Mutating a minibinder against a DUF6290 family protein

The target was a DUF6290 family protein from Leuconostoc.

Target sequence: MTKTLHVRLSDDDYEQIKIYAEFDHMSLSDYVRKTALHQNLDTNLYERIIYHTTTIASFDIFTVKEALAGEWETFSRAQKVTIGKRFAKQITDNNKRGLDKIVFVTTPKNKPQRYQFIG

Starting binder sequence: SEEARLAFKEFMRKMRKYKKELDEAQDSGNLKLAAKTIEGIAKEAEEYLEAKEAREAREAEEEQQ

Structure prediction before any mutation:
Amino acid sequence: MTKTLHVRLSDDDYEQIKIYAEFDHMSLSDYVRKTALHQNLDTNLYERIIYHTTTIASFDIFTVKEALAGEWETFSRAQKVTIGKRFAKQITDNNKRGLDKIVFVTTPKNKPQRYQFIG
Amino acid sequence: SEEARLAFKEFMRKMRKYKKELDEAQDSGNLKLAAKTIEGIAKEAEEYLEAKEAREAREAEEEQQ
Repeated sequence: MTKTLHVRLSDDDYEQIKIYAEFDHMSLSDYVRKTALHQNLDTNLYERIIYHTTTIASFDIFTVKEALAGEWETFSRAQKVTIGKRFAKQITDNNKRGLDKIVFVTTPKNKPQRYQFIG
Repeated sequence: SEEARLAFKEFMRKMRKYKKELDEAQDSGNLKLAAKTIEGIAKEAEEYLEAKEAREAREAEEEQQ
């Protein structure tokens, strides 16, 4: 049984959501559904953070919150925890393999995890 | 402060050197060396941040007196 939801979007918002859907290799409808259900946080998270960090100066040290800037405030507390854990795992795995230009910076437990763009 | 400026300049010098080493290791496919270089970068960044935070805490405490 299928229900339909109607949403009004500005032209700018529509185009931005379309770009995000294309980045994640999804139809617009699938992207909106997964985003609303908090299901696409794990899909292409690494690539989304890289996209935001490409404008950061070389050697800047940053947190996931800083890298996602305005987007960060749209996430729930549970989503923020998931984003942080997923990014840390992906960077740690890539660093162990000698891959990537984002480096895991050891951080005290009472502070947000920090990373450095070395590219 | 002058101390902060000099510390940042030395950090940047080290990071430029590490970036060159990392690029060379990755371009040559020597991924074990690349991973070791990444570990070295992480250590230097940790040391820089620890020193920076200690200095900032000291300066904040002095301003409250």

All structures and effects on binding are computed predictions, not measurements, and may be mistaken.

Trial 1 made the mutations M15Y and Q26F in the binder's first helix, and computed binding went down. Met15 had rested against the target's Phe59 and Ile118, while Gln26 hydrogen-bonded to the target backbone at Gly98 and Asp100. The variant could not be placed reliably, so its contacts were unknown. A phenylalanine side chain cannot make those hydrogen bonds, and tyrosine is bulkier and stiffer than methionine, so either mutation could have been responsible.

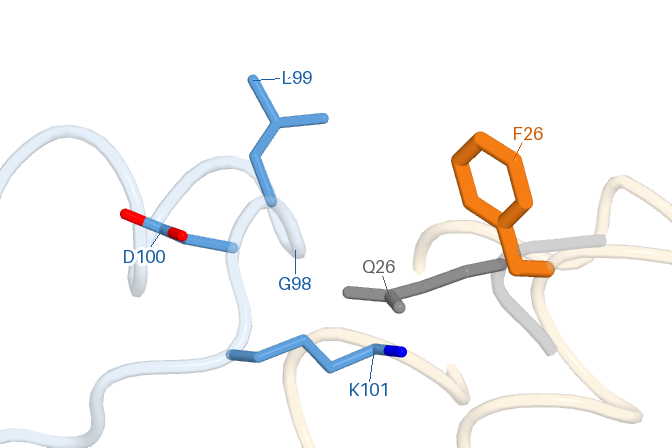
Q26F overlaid on the earlier design's pose near target residues Gly98 to Lys101, with the old side chain gray, the new one orange and the target's residues blue. These views use one predicted model apiece and draw its polar contacts as dashes; the text counts only contacts that most of the models share.

Trial 2 tried L31W and A34N in the second helix of the starting design. The modelled interaction got weaker. Leu31 and Ala34 had lain against a target loop, at Leu99 and Gly98 respectively. No dependable pose emerged, but a small side chain lets a helix approach a glycine closely, and enlarging both residues may have held the helix away.

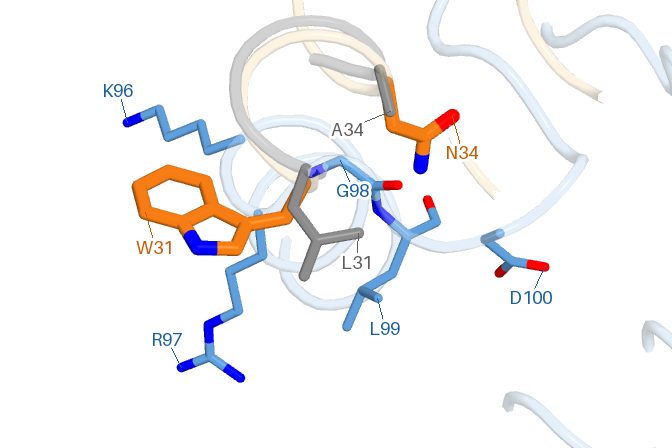
L31W and A34N overlaid on the earlier pose beside target residues Lys96 to Asp100.

Trial 3 paired K19E with A42V, and predicted affinity decreased. Lys19 had lain along the target's Phe59, Ile118 and Gly119, whereas Ala42 only grazed its Val103 and Phe104. Gly119 ends the target chain as modelled, so glutamate may have been repelled by the terminal carboxylate. Valine also suits a helix less well than alanine. With the variant's position uncertain, both explanations remained tentative.

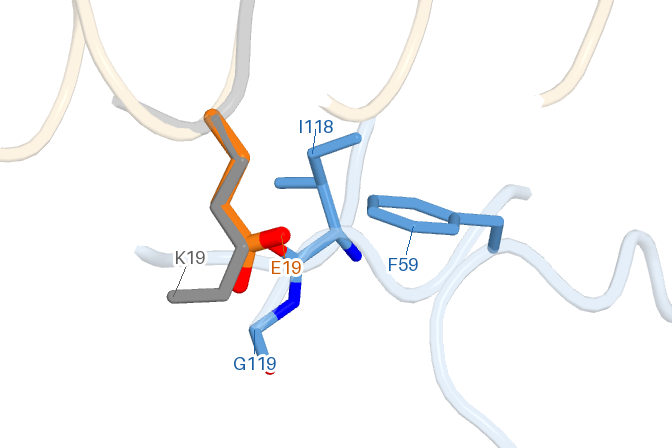
K19E overlaid on the earlier pose near the target's Phe59, Ile118 and Gly119.

Trial 4 introduced F11H and D27E in the first helix, which were predicted to boost binding greatly. Phe11 had packed against the target's Ile61, whereas His11 hydrogen-bonded to its Gln116. Histidine keeps a flat ring but adds nitrogens that can pair with a glutamine amide. Elsewhere, the binder's Met15 gained contact with Gln116, its Tyr48 with Ile61, and its Glu53 with the target's Lys111. Position 27 had no lasting target contact before or after, making His11 the likelier cause, although it was not tested alone. Both mutations were carried forward in the best design so far.

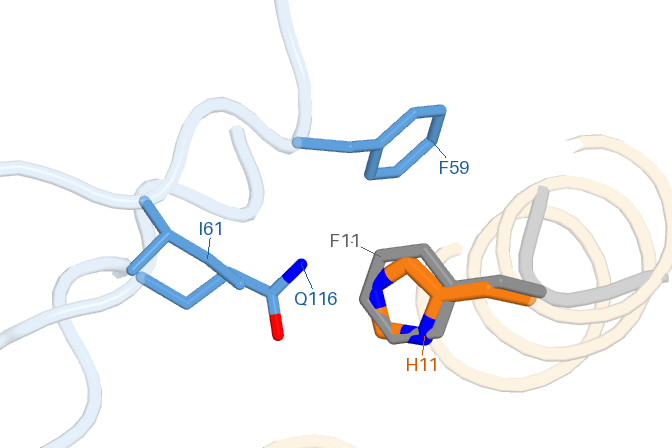
F11H with the target's Phe59, Ile61 and Gln116.

Trial 5 made I38V and L49I in the second helix. Against the best design so far, computed binding fell sharply. Ile38 had fitted against the target's Asn95, Gly98 and Val103, and Leu49 against its Ile61 and Arg114. The variant had no trustworthy pose. Valine is a carbon shorter than isoleucine, and isoleucine branches closer to the backbone than leucine, so shape may have mattered here as well as hydrophobicity.

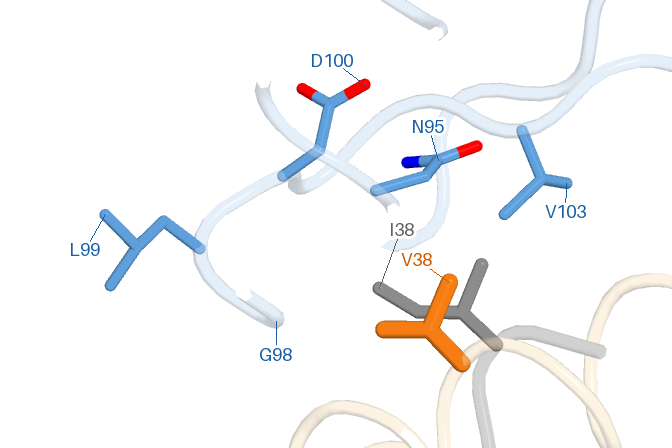
I38V among the target's Asn95, Gly98, Leu99, Asp100 and Val103.

Trial 6 combined Q26E with A34N and was predicted to destabilize the complex substantially. In the best design so far, Gln26 hydrogen-bonded to the target's Lys101 as well as to the backbone of Gly98 and Asp100. Glutamate has nearly the same shape but cannot donate hydrogen bonds, and it would bring negative charge near Asp100. Asn34 might again have crowded Gly98. No reliable placement was found to distinguish these possibilities.

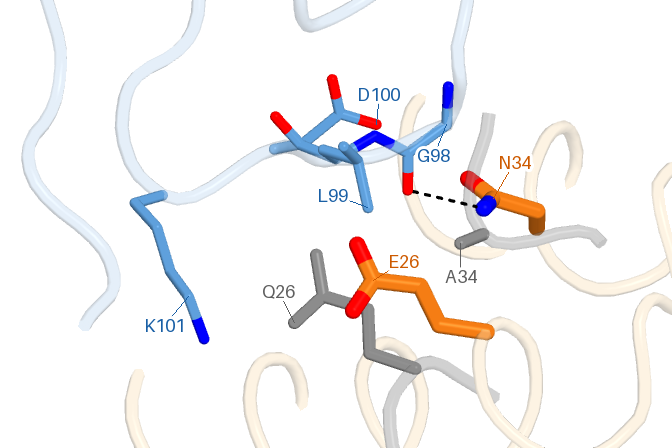
Q26E and A34N beside the target's Gly98, Leu99, Asp100 and Lys101.

With H11Y and A35K in trial 7, the modelled interaction became much weaker. His11 had supplied the hydrogen bond to the target's Gln116, and Ala35 sat at the fringe of target residues Asn95 to Gly98. Tyrosine's hydroxyl lies farther out than histidine's nitrogens and may have overshot that partner, while Lys35 could have been repelled by the target's Lys96 and Arg97. The variant's own contacts could not be established.

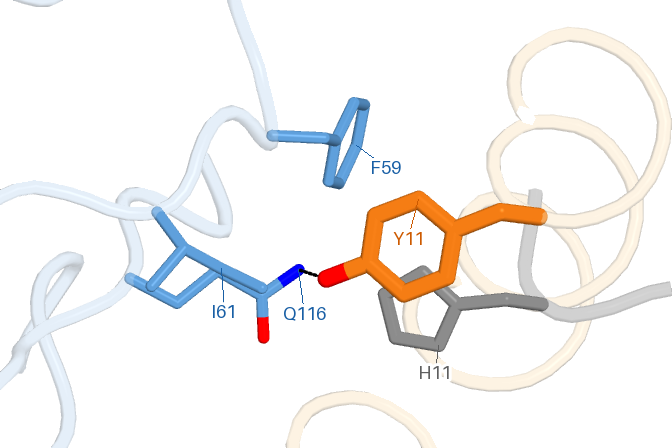
H11Y near the target's Phe59, Ile61 and Gln116.

Trial 8 placed A34H and E46W in the second helix, and predicted affinity dropped steeply. Ala34 had met the target's Gly98, and Glu46 its Thr106. The pose was unresolved, but both replacements were rigid rings that might not fit against these loops. Position 34 had now been enlarged to asparagine and to histidine without benefit, though always alongside another mutation.

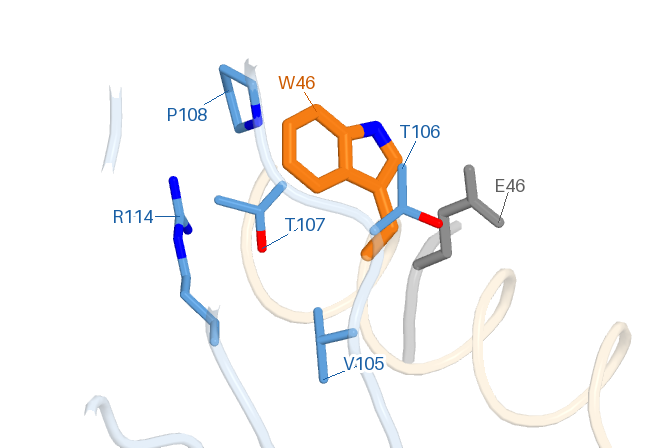
E46W near target residues Val105 to Pro108 and Arg114.

Trial 9 tested L31E and A42L, which were predicted to diminish binding greatly. Glutamate would suit the target's nonpolar Leu99 less well than Leu31 had. Ala42 had only skimmed target residues Val103 to Val105, but a light contact need not mean there is room to spare, and leucine may have pushed the helix off that strand. Both readings were inferences, since the variant took up no clear position.

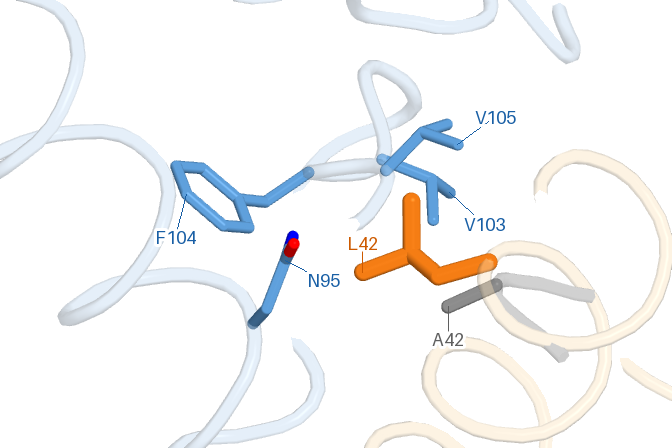
A42L overlaid on the earlier pose near the target's Asn95, Val103, Phe104 and Val105.

Trial 10 made F8S in the first helix and E53D in the second, and computed binding went up. Neither Phe8 nor Ser8 touched the target consistently. Like Glu53 before it, Asp53 lay against the target's Lys111 and formed a salt bridge with its Arg114, so the shorter acid still reached this positive patch. The contacts did not explain the gain, and neither mutation could be credited alone. Both were kept in the best design so far.

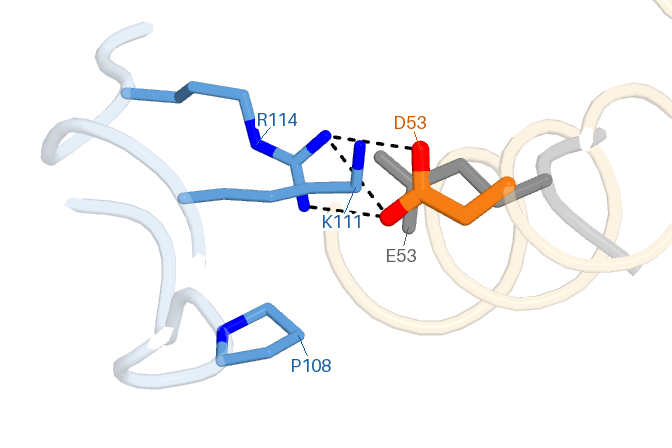
E53D with the target's Pro108, Lys111 and Arg114.

Trial 11 combined L49Y with the reversal D53E. Predicted affinity decreased. Tyr49 kept Leu49's contact with the target's Ile61 but touched Val105 in place of Arg114. Glu53 retained the salt bridge to Arg114 and lost contact with Lys111. In the first helix, Leu22 gained contact with the target's Lys101, but His11 lost its hydrogen bond to Gln116, and Met15 came away from Gln116 and Ile118. Because Glu53 had coexisted with that hydrogen bond in trial 4, the bulky tyrosine may have shifted how the binder sat.

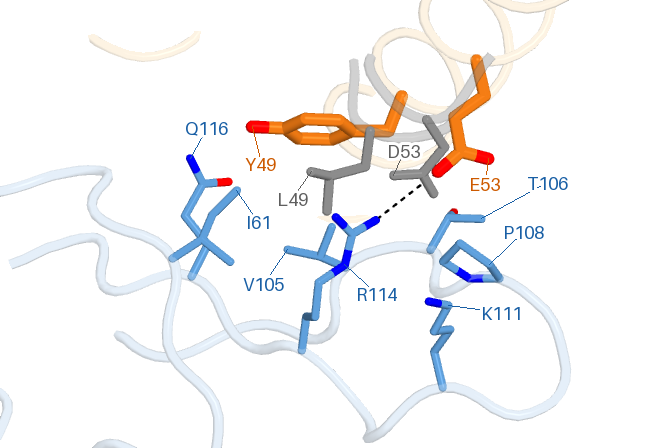
L49Y and D53E near the target's Ile61, Val105, Lys111, Arg114 and Gln116.

In trial 12, A35L and E46Q made the modelled interaction far weaker. Ala35 had been just within reach of the target's Asn95, Lys96 and Gly98, where leucine may have been too large. Glutamine could in principle mimic Glu46's packing against the target's Thr106, but it removed a negative charge near a basic region. Without a credible pose, the cause stayed open.

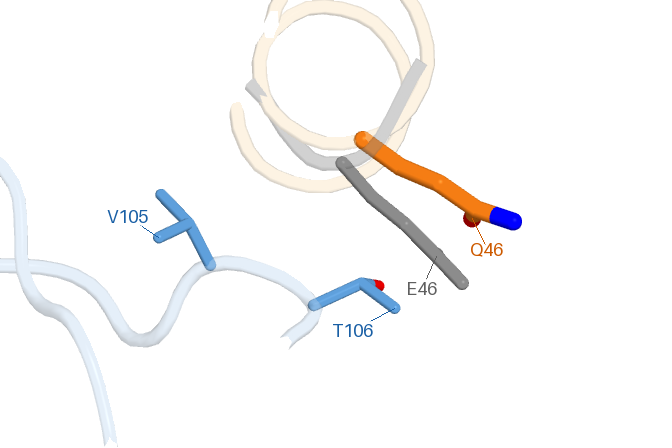
E46Q beside the target's Val105 and Thr106.

Trial 13 brought together K19R and Q26E, and computed binding went down markedly. In the best design so far, Lys19 lay across the target's Phe59 and Ile118 and hydrogen-bonded to the backbone of Gly119. Arginine keeps the charge, but its broad tip may have fitted differently. The variant could not be positioned with confidence, and Q26E had also been present in the loss in trial 6, so arginine itself was not shown to be harmful.

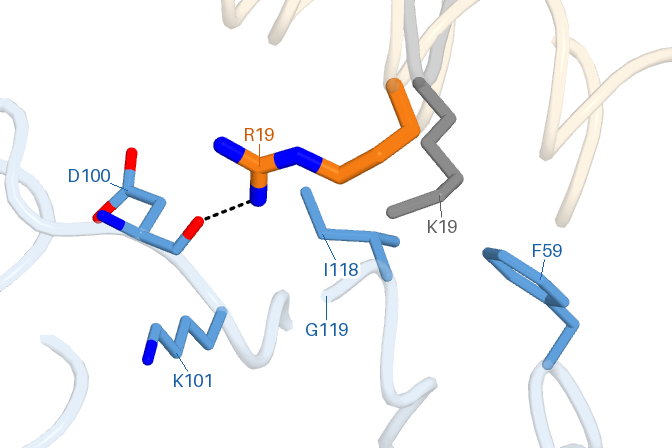
K19R with the target's Phe59, Asp100, Lys101, Ile118 and Gly119.

Trial 14 made Y18D and I41E, one in each helix. The pair was predicted to destabilize the complex severely. Ile41 had nestled against the target's Val103 and Ile118, a nonpolar surface where burying a carboxylate would be costly. Tyr18 had no persistent target contact, though aspartate could have weakened the binder's own helix. No firm pose was available to check either idea.

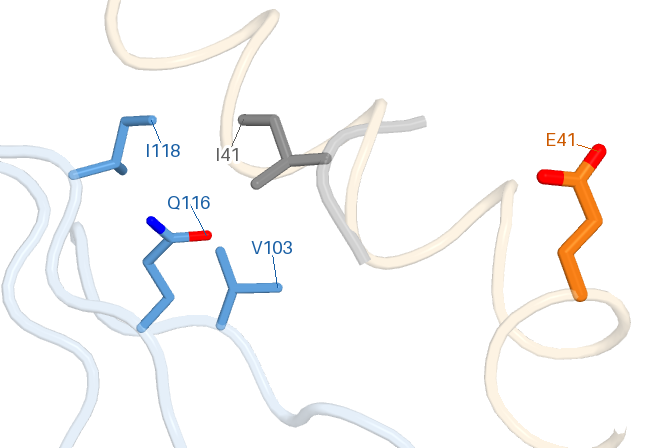
I41E overlaid on the earlier pose near the target's Val103, Gln116 and Ile118.

Trial 15 tried A35F and L49R, and predicted affinity decreased greatly. Arginine put a positive charge where Leu49 had met the target's Ile61 and Arg114, plausibly repelling the latter. Phenylalanine, like lysine and leucine before it, may have been too big for position 35 beside the target's Asn95 and Gly98. Where the variant sat remained unclear.

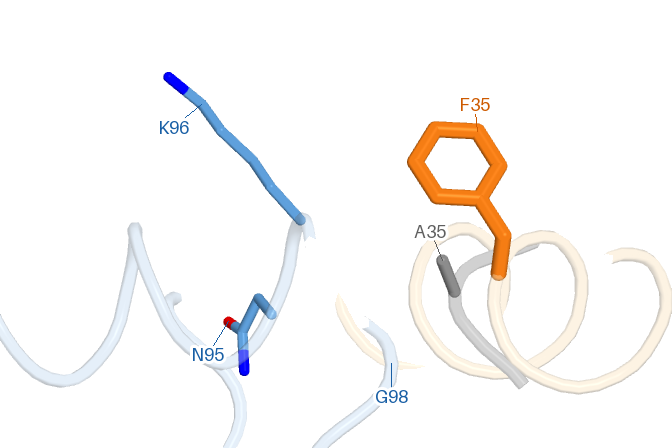
A35F overlaid on the earlier pose beside the target's Asn95, Lys96 and Gly98.

Trial 16 paired R16H with D53S and was predicted to diminish binding considerably. His16 still lay against the target's Phe59, as Arg16 had. Ser53, however, lost the salt bridge to the target's Arg114 and only brushed Lys111. This suggested that the negative charge shared by aspartate and glutamate mattered at position 53, although R16H could have contributed.

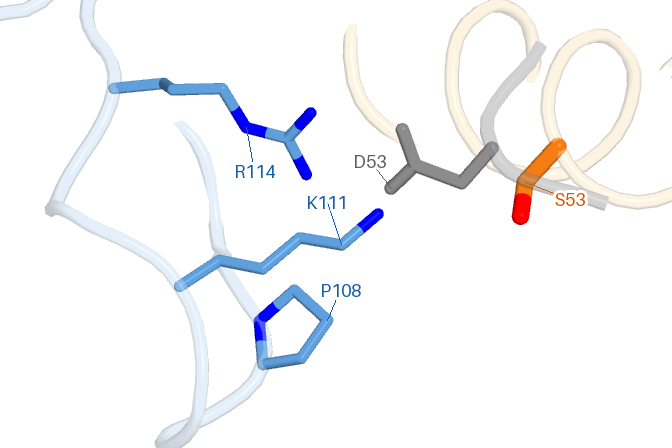
D53S near the target's Pro108, Lys111 and Arg114.

Trial 17 made Q26R and L31W, and the modelled interaction got much weaker. Arginine is longer than Gln26 and cannot accept a hydrogen bond from the target's Lys101, which might repel it instead. Tryptophan may again have been too bulky for Leu31's place against the target's Leu99. The variant yielded no convincing pose, so the effects could not be separated.

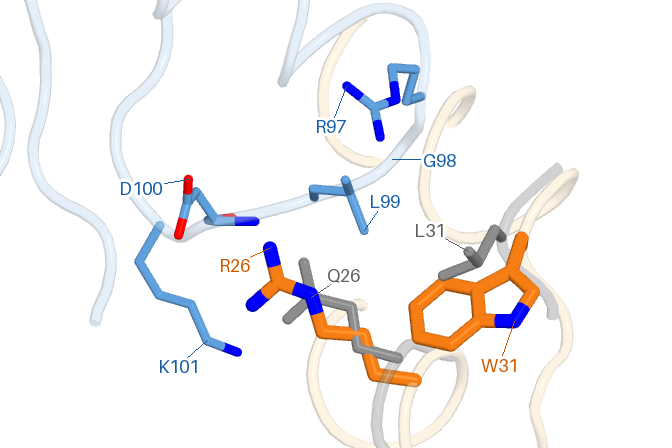
Q26R and L31W overlaid on the earlier pose beside target residues Arg97 to Lys101.

The best design overall came from trial 10 and carried F8S, F11H, D27E and E53D. Its predicted binding was far stronger than that of the starting design, and its interface was modelled with confidence.

Final binder sequence: SEEARLASKEHMRKMRKYKKELDEAQESGNLKLAAKTIEGIAKEAEEYLEAKDAREAREAEEEQQ

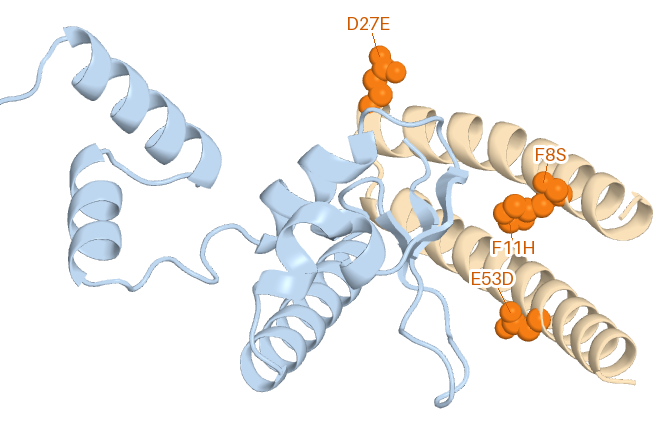
The whole final complex, with the target pale blue, the binder pale orange and the side chains that differ from the start as orange spheres.

For this target, the predictions favored a closely fitted nonpolar center with specific polar partners around it. Since mutations came in pairs, and many contacting residues were never varied, preferences at single positions remain inferences. The binder's Met12, Met15, Arg16 and Lys19 covered the target's Phe59. Its Ile38, Ile41, Ala45, Tyr48 and Leu49 supplied hydrophobic packing across the target's Val103, Ile118, Val105 and Ile61, with Leu31 on Leu99 and Glu46 on Thr106.

Around that center, the predictions favored histidine at binder position 11 for the target's Gln116, lysine at 19 for the backbone of Gly119, and glutamine at 26, able to both donate and accept hydrogen bonds, for the loop from Gly98 to Lys101. Acidic residues faced the target's positive charges, with Asp23 at Lys101 and Asp53 at Arg114. The predictions argued against enlarging the binder's alanines at 34, 35 and 42, putting charge at 31, 41 or 49, reshaping Ile38 or Leu49, replacing Gln26, and removing the negative charge at 46 or 53.